Tuning a nanobody against a PilZ domain protein

The target is a PilZ domain-containing protein from Nitrospirota, and the sequence used here may be just one domain of it. The binding site spreads across several beta strands, neighbouring loops and the start of a helix, mixing acidic side chains with nonpolar ones.

Target sequence: MHFTIRPFRRIPLCCPVAYQVEQFEGFGMVWNVTPMGWRFSGDLPLRVGEVCSLTVTLPTHQEIYVAAAIVRWVRAEEYGVETLVIDAESREDLDQFLSEWTAEAPGADG

The binder is a nanobody of 122 residues, numbered sequentially along the chain rather than by an antibody scheme.

Starting nanobody: QVQLQESGGGLVQAGGSLRLSCAVSGSFFLGPDFDWYRQAPGKQRELVASLKGISRTTYADSVKGRFTITRDNAKNTVYLQMNSLKPEDTAVYYCHASRYTAGGGLELYEYWGQGTQVTVSS

A model of the two together, with the target as the first chain:
């Protein structure tokens, strides 16, 4: 008698993001998030292995600042990035958001 | 070679204002993190103001409401507007920039200016 609780769930989003690599700035939309990563699309091309910064405006209107995220995959104009450096306030706000959003989401009863 | 050059320091009476500038020379933008530090004689260097990303600013308690950090990307320059200056604000002010590397893994690059003196007389 075992069941598995999946520890990380991709939370669907549609949130503005600004991001920077080197001297360039791009803008786009975040499509999902986990505690450790982001999927987004945007107008500044990225390559696997690049390090960028992100500023994401959550639906709660909180600003999340990720000082360093590394590009793990690219699909067309979509990017998967892993959070490497995030300040304590942004970490706390993101974790609270994910906890509250997951508790209110209708999906797990199926 | 990337260099940071502060300007705008000087002697001012208490209650006055100064605007410090930090011009970035070189071929590229210095990433999203920019700070001002200060160091008075015999004291440790302290963080005064930070600008991270687009709009996330923080300030030391001693300067909140009096100092404002801004950036002008077109001029590749960061400013510190200092109002209601007090003798306690007397220090050498340093601009500092940092960024993480692109395309090679995670390395933090930091850049410091040489400092500009601010002296507030009572």
């Amino acid at each position: 008698m075992h069941f598995t609780i999946r520890p990380f769930r991709r939370i669907p989003l549609c949130c503005p993001v600004a991001y920077q690599v080197e001297q360039f700035e791009g803008f786009g939309m975040v499509w999902n998030v986990t505690p450790m990563g982001w999927r987004f699309s945007g107008d500044l091309p990225l390559r696997v292995g690049e390090v960028c910064s992100l500023t994401v405006t959550l639906p709660t209107h909180q600003e999340i600042y990720v000082a360093a995220a590394i590009v793990r995959w690219v699909r067309a104009e979509e990017y998967g990035v892993e959070t490497l450096v995030i300040d304590a306030e942004s970490r706390e706000d993101l974790d609270q958001f994910l906890s509250e959003w997951t508790a209110e989401a209708p999906g797990a009863d199926g | 070679q990337v260099q940071l050059q502060e300007s705008g320091g000087g002697l001012v009476q208490a209650g006055g204002s100064l605007r410090l500038s930090c011009a970035v020379s070189g071929s590229f933008f210095l990433g999203p993190d920019f700070d001002w530090y200060r160091q008075a004689p015999g004291k440790q260097r302290e963080l005064v103001a930070s600008l991270k990303g687009i709009s996330r600013t923080t300030y030391a308690d001693s300067v909140k409401g009096r100092f404002t950090i801004t950036r002008d990307n077109a001029k590749n320059t960061v400013y510190l507007q200092m109002n209601s200056l007090k003798p306690e604000d007397t220090a050498v002010y340093y601009c500092h920039a940092s960024r993480y590397t692109a395309g090679g893994g995670l390395e933090l690059y930091e850049y410091w200016g040489q400092g500009t003196q601010v002296t507030v007389s009572s």

Its three binding loops, CDR1, CDR2 and CDR3, all touch the target. Each variant makes substitutions in the best nanobody so far, called the baseline, and is compared with it. All structures and binding effects here are computed, and would need experiments to confirm them.

Our model suggests that D33Y, in CDR1, hinders recognition of the target. The original Asp33 lies against the target's Tyr65 and hydrogen bonds to it. With tyrosine there, the nanobody cannot be placed reliably, perhaps because a second large ring crowds the spot.

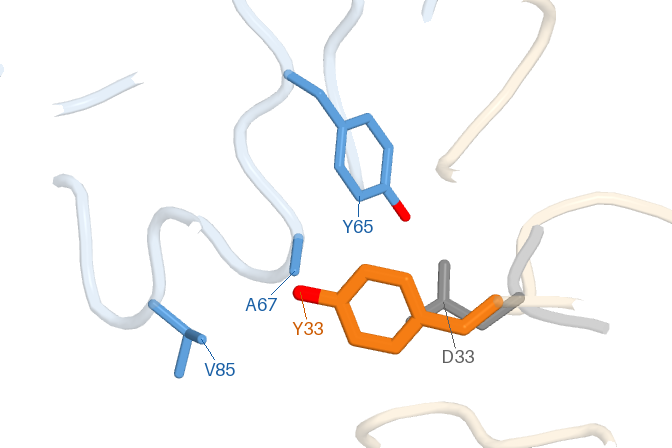
D33Y beside target Tyr65, Ala67 and Val85, with the old side chain in gray, the new one in orange and target residues in blue. These views use one predicted model apiece and draw its polar contacts as dashes; the text counts only contacts that most of the models share.

In silico, the R56Y variant's affinity declines. Arg56, in CDR2, forms a salt bridge with the target's Glu89 and hydrogen bonds to its Ser90 and Glu63 backbone. A neutral tyrosine cannot keep the salt bridge, which may be why no dependable binding mode emerges.

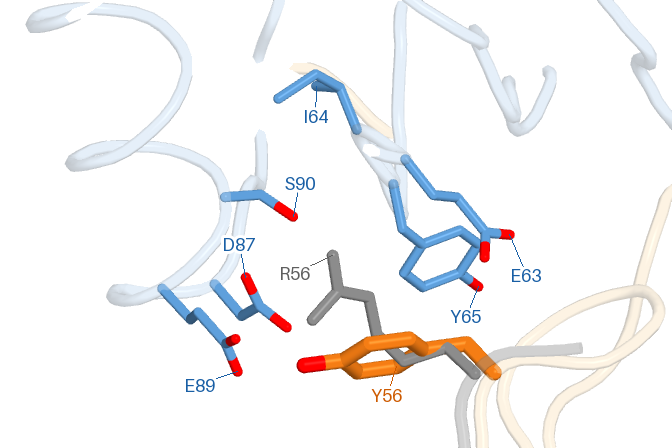
R56Y laid onto the earlier pose, near target Glu63, Glu89 and Ser90.

In the G103M+L106F variant, predicted recognition is poorer. Both positions are in CDR3, where Gly103 has no lasting contact and Leu106 rests on the target's Val51 and Leu84. The resulting complex is uncertain. Phenylalanine could be too bulky, or losing glycine could restrict the loop.

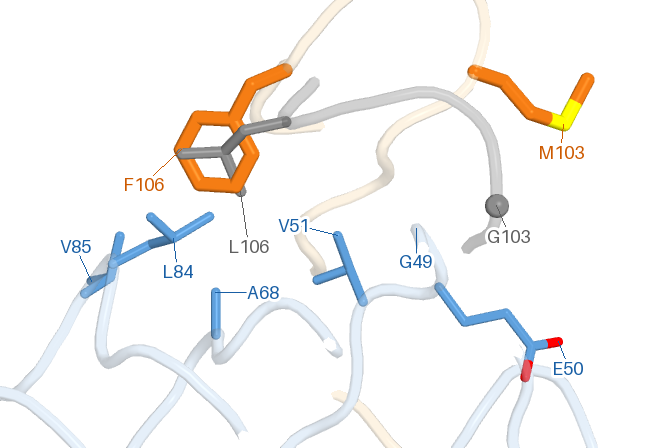
G103M+L106F near target Val51, Ala68 and Leu84.

With Y100R+A102S in place, modelled binding falls. In CDR3, Tyr100 covers the target's Ala67, Ala68 and Val85, while Ala102 grazes its Val51. Both substitutions bring more polar groups to a greasy surface, a plausible reason the variant finds no convincing fit, though their effects cannot be separated.

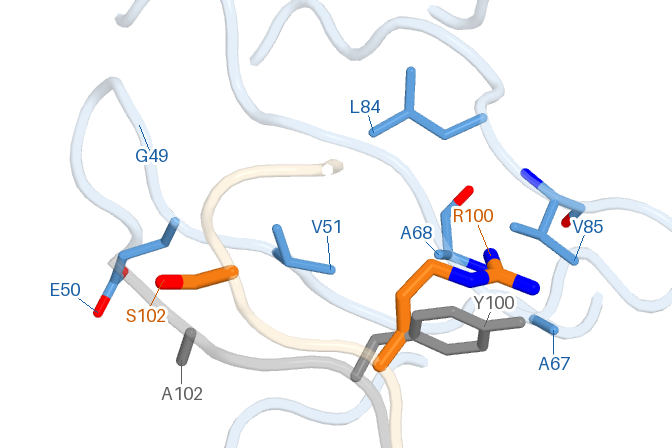
Y100R+A102S laid onto the earlier pose, near target Val51, Ala67, Ala68 and Val85.

Honestly, the R99T mutant looks like a step backward in the predictions. Arg99, in CDR3, leans on the target's Glu22. Threonine is shorter and uncharged, so it probably suits that acidic neighbour less well, and the nanobody's position becomes unclear.

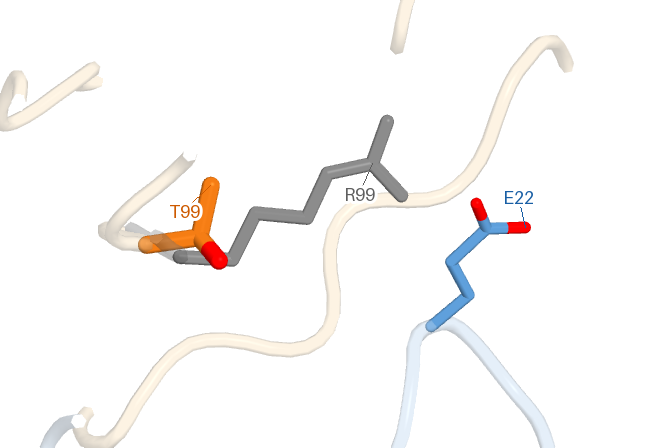
R99T next to target Glu22.

Our model suggests that R56K+T101R enhances recognition. Lys56 lies along the target's Glu89 and keeps that salt bridge, though without arginine's hydrogen bonds in this structure. In CDR3, Thr101 only brushed the target's Val51, whereas Arg101 forms a salt bridge with its Glu22. The nanobody's Leu106 also picks up target Ala68. Added positive charge plausibly suits this acidic site, but neither substitution can take the credit alone. Both go into the baseline.

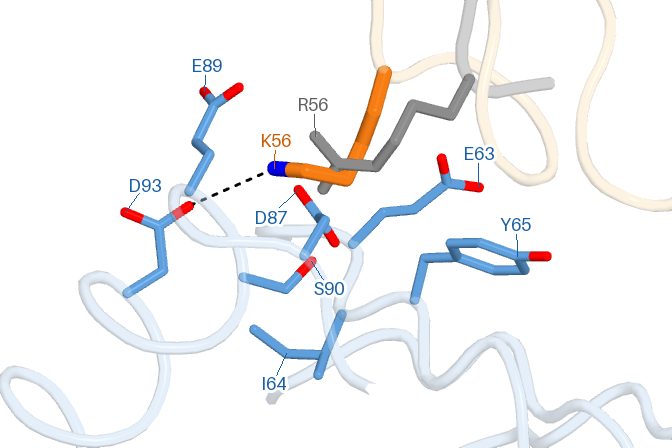
R56K near target Glu63, Glu89, Ser90 and Asp93.

In silico, the R101E variant's affinity drops sharply. The substitution reverses the charge that paired with the target's Glu22, and no trustworthy complex results. Repulsion between the two glutamates is a likely cause.

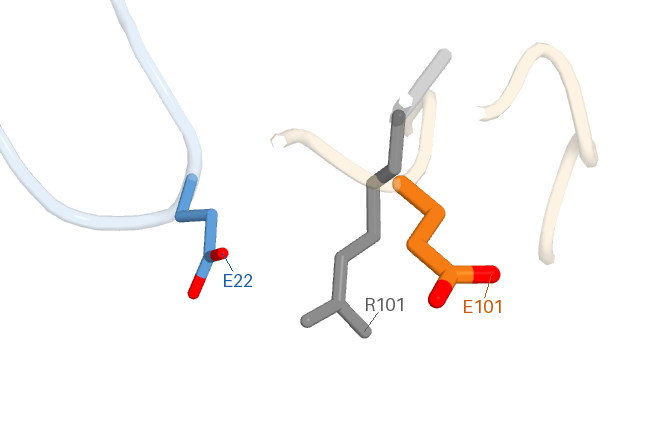
R101E next to target Glu22.

In the K52Y+Y100Q variant, predicted recognition is much poorer. Lys52, in CDR2, had been lying against the target's Tyr65, and Tyr100 against its Ala67, Ala68 and Val85. The model cannot settle on an arrangement. Glutamine presumably covers that nonpolar patch less well than a ring, but the added bulk and lost charge at 52 could also be responsible.

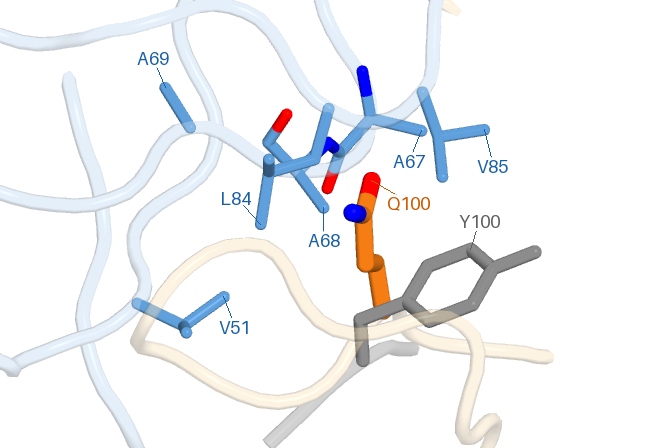
Y100Q laid onto the earlier pose, near target Ala67, Ala68 and Val85.

With P32F+S55K in place, computed binding falls steeply. Pro32, in CDR1, has no regular contact, while Ser55, in CDR2, hydrogen bonds to the target's Glu63. The variant's placement is unreliable. Lysine might seem a natural partner for glutamate, but it may be too long here, or proline may be needed to shape CDR1.

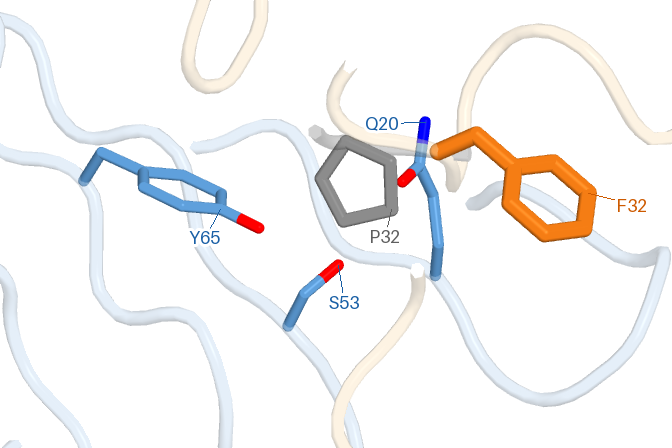
P32F laid onto the earlier pose, near target Gln20, Ser53 and Tyr65.

Honestly, the D33I mutant looks like a big improvement in predicted binding. Ile33 gives up aspartate's hydrogen bond to the target's Tyr65 but stays against the ring. Elsewhere on the nanobody, Phe28 reaches target Gln23, and the backbones of Gly31 and Ile54 gain hydrogen bonds to target Tyr65 and Glu63, respectively. Arg99 loses one to the target's Glu22 backbone. Since tyrosine did worse than aspartate here, the position seems to prefer a compact hydrophobic group, and removing a negative charge may help too. D33I joins the baseline.

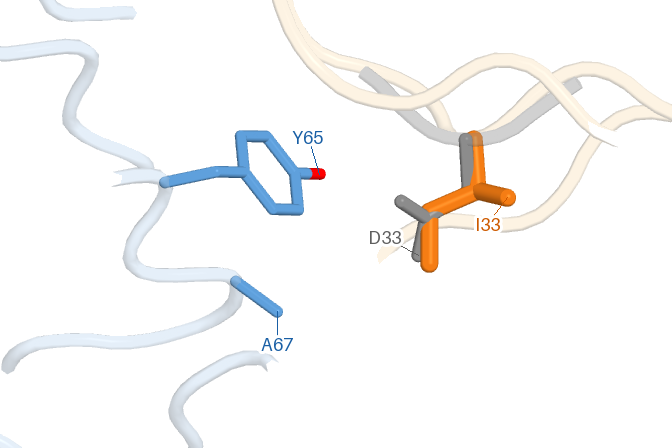
D33I beside target Tyr65 and Ala67.

Our model suggests that K56N severely hinders recognition. In the current baseline, Lys56 forms salt bridges with the target's Glu89 and Asp93, lies against its Glu63 and hydrogen bonds to that residue's backbone. Asparagine yields no credible complex, probably because it has neither the reach nor the charge.

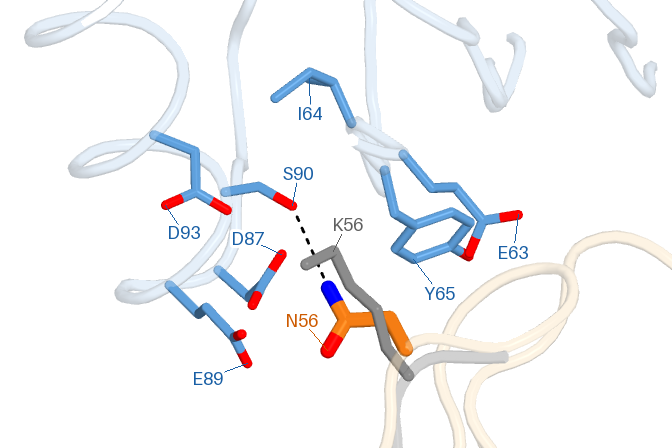
K56N near target Glu63, Glu89 and Asp93.

In silico, the F28H variant's affinity declines markedly. His28, in CDR1, touches the target's Gln23 just as phenylalanine did, although the nanobody's Lys56 no longer rests against target Glu63. Such modest contact changes do not explain so large a drop.

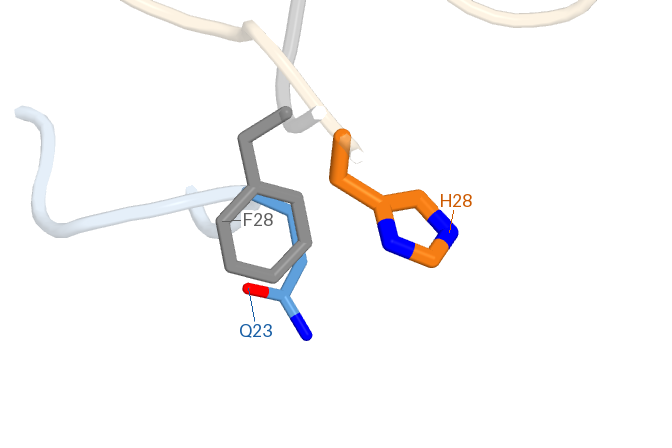
F28H beside target Gln23, with the old binder laid onto the new pose.

In the L30P+R99H variant, modelled recognition is weaker. Leu30, in CDR1, had touched the target's Glu25, and Arg99 had a salt bridge with its Glu22. Neither replacement holds a contact. The nanobody also loses the Phe28 contact and the Gly31 hydrogen bond, its Ile54 shifts from target Thr55 to Ala18, and its Lys56 settles against target Glu89. Proline may distort CDR1, and mostly neutral histidine is a poor stand-in for arginine, so either could contribute.

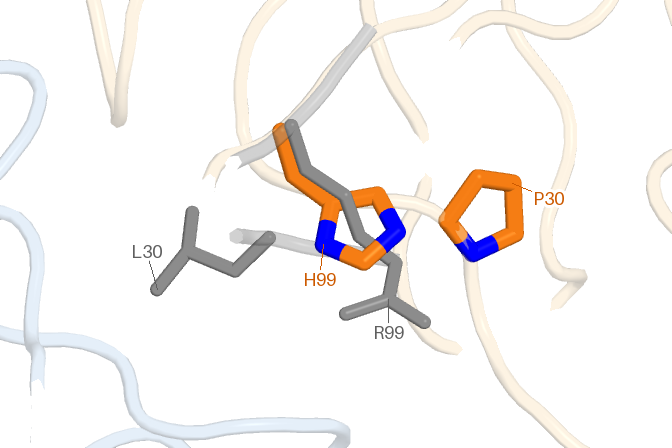
L30P+R99H with the old binder laid onto the new pose and no target residue close enough to draw.

With G31A+K52L in place, predicted binding falls. Ala31 keeps the backbone hydrogen bond to the target's Tyr65 and adds a contact with its Gln20. Leu52 touches target Tyr65 and Asp87 but cannot form lysine's salt bridge with the latter. The nanobody's Phe28 contact also disappears, as do backbone hydrogen bonds from its Ile54 and Ser55 to target Glu63. These losses appear to outweigh the new contact, whichever substitution causes them.

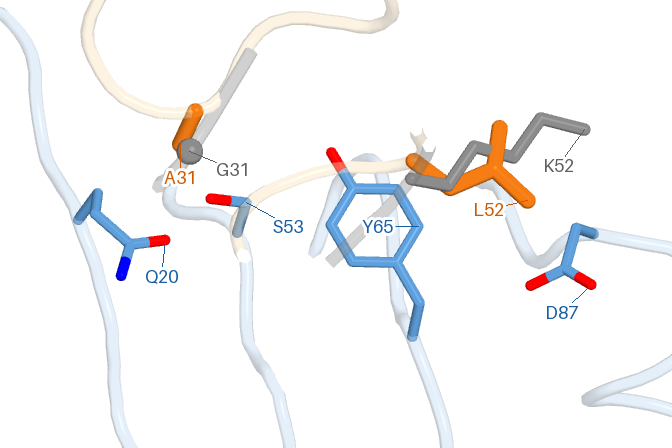
G31A+K52L near target Gln20, Tyr65 and Asp87.

Honestly, the computed K56L mutant looks like a step down. Leucine only skims the target's Glu63, Tyr65, Asp87 and Ser90, giving up lysine's salt bridges and hydrogen bond, and the nanobody's Phe28 leaves target Gln23. Tyrosine, asparagine and leucine all fall short at 56, which points to a need for positive charge.

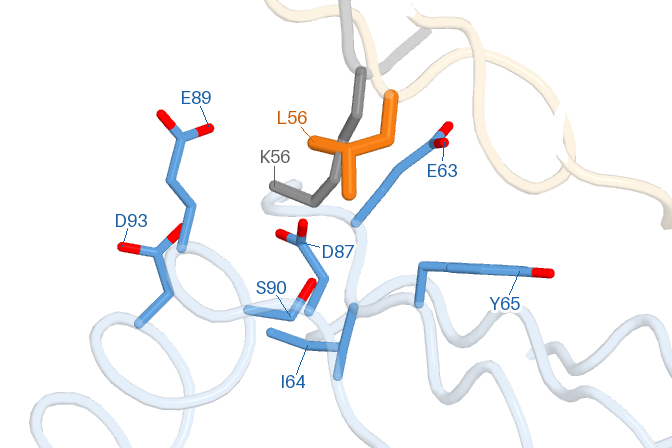
K56L near target Glu63, Tyr65, Asp87 and Ser90.

Our model suggests that Y109L, in CDR3, improves recognition. Neither tyrosine nor leucine makes steady contact with the target here. The nanobody's Lys56 gains contact with target Glu89, while its Arg101 loses the salt bridge to target Glu22, so that bridge is apparently dispensable. The contacts offer no clear explanation, though a change in loop shape is possible. Y109L is carried into the baseline.

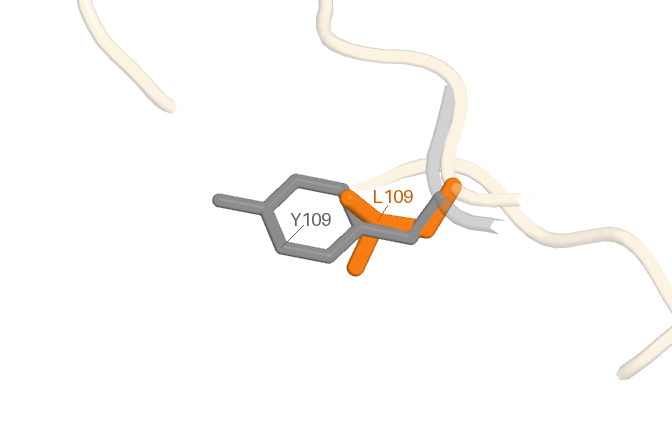
Y109L, with no target residue close enough to draw.

In silico, the L106R variant's affinity plunges. Leu106 had been nestled against the target's Val51, Ala68 and Leu84. The nanobody now binds in a different pose, with Arg106 touching target Phe24 and Leu44, hydrogen bonding to the Pro45 backbone and pairing with Glu50, but also sitting near the like-charged Arg47. The original nonpolar patch probably cannot accommodate a charge.

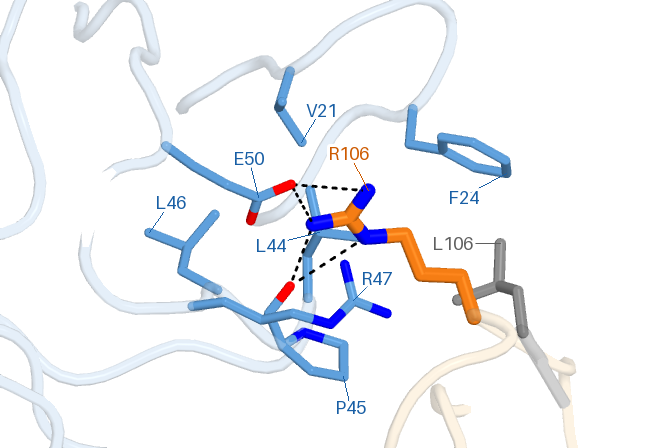
L106R near target Phe24, Leu44, Pro45, Arg47 and Glu50, with the old binder laid onto the new pose.

The best design overall is D33I+R56K+T101R+Y109L. It is predicted to bind far better than the starting nanobody, with a confidently modelled interface.

Final nanobody: QVQLQESGGGLVQAGGSLRLSCAVSGSFFLGPIFDWYRQAPGKQRELVASLKGISKTTYADSVKGRFTITRDNAKNTVYLQMNSLKPEDTAVYYCHASRYRAGGGLELLEYWGQGTQVTVSS

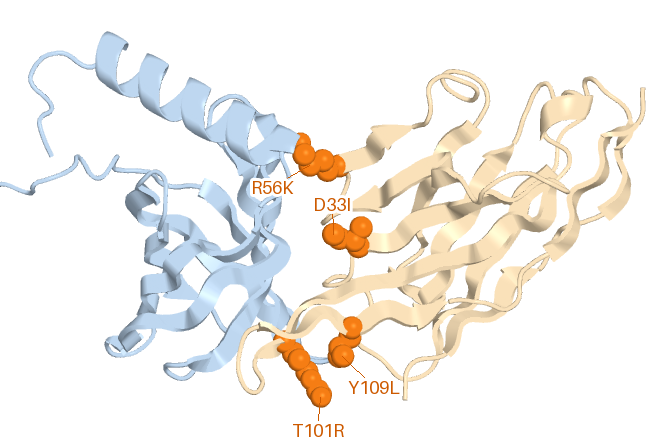
The final complex, with the target in pale blue, the nanobody in pale orange and side chains that differ from the start as orange spheres.

So what does this target want? The predictions favor a compact hydrophobic side chain at nanobody position 33, against the target's Tyr65. They also favor keeping Tyr100 and Leu106 over the nonpolar patch formed by target Val51, Ala67, Ala68, Leu84 and Val85, although Tyr100 is only ever changed in pairs. Around that core, they favor long, positive side chains at 56, facing target Glu89 and Asp93, and at 99, facing target Glu22. Hydrogen bonds from the nanobody's Gly31 to target Tyr65, and from its Ile54 and Ser55 to target Glu63, complete the modelled interface. Phe28 and Leu109 are preferred for less obvious reasons.

The predictions argue against a bulky ring at 33, neutral residues at 56 or 99, a negative charge at 101, and charged or small polar groups over the greasy patch. Positive charge seems to suit this target where an acidic partner is within reach and no nonpolar contact is sacrificed.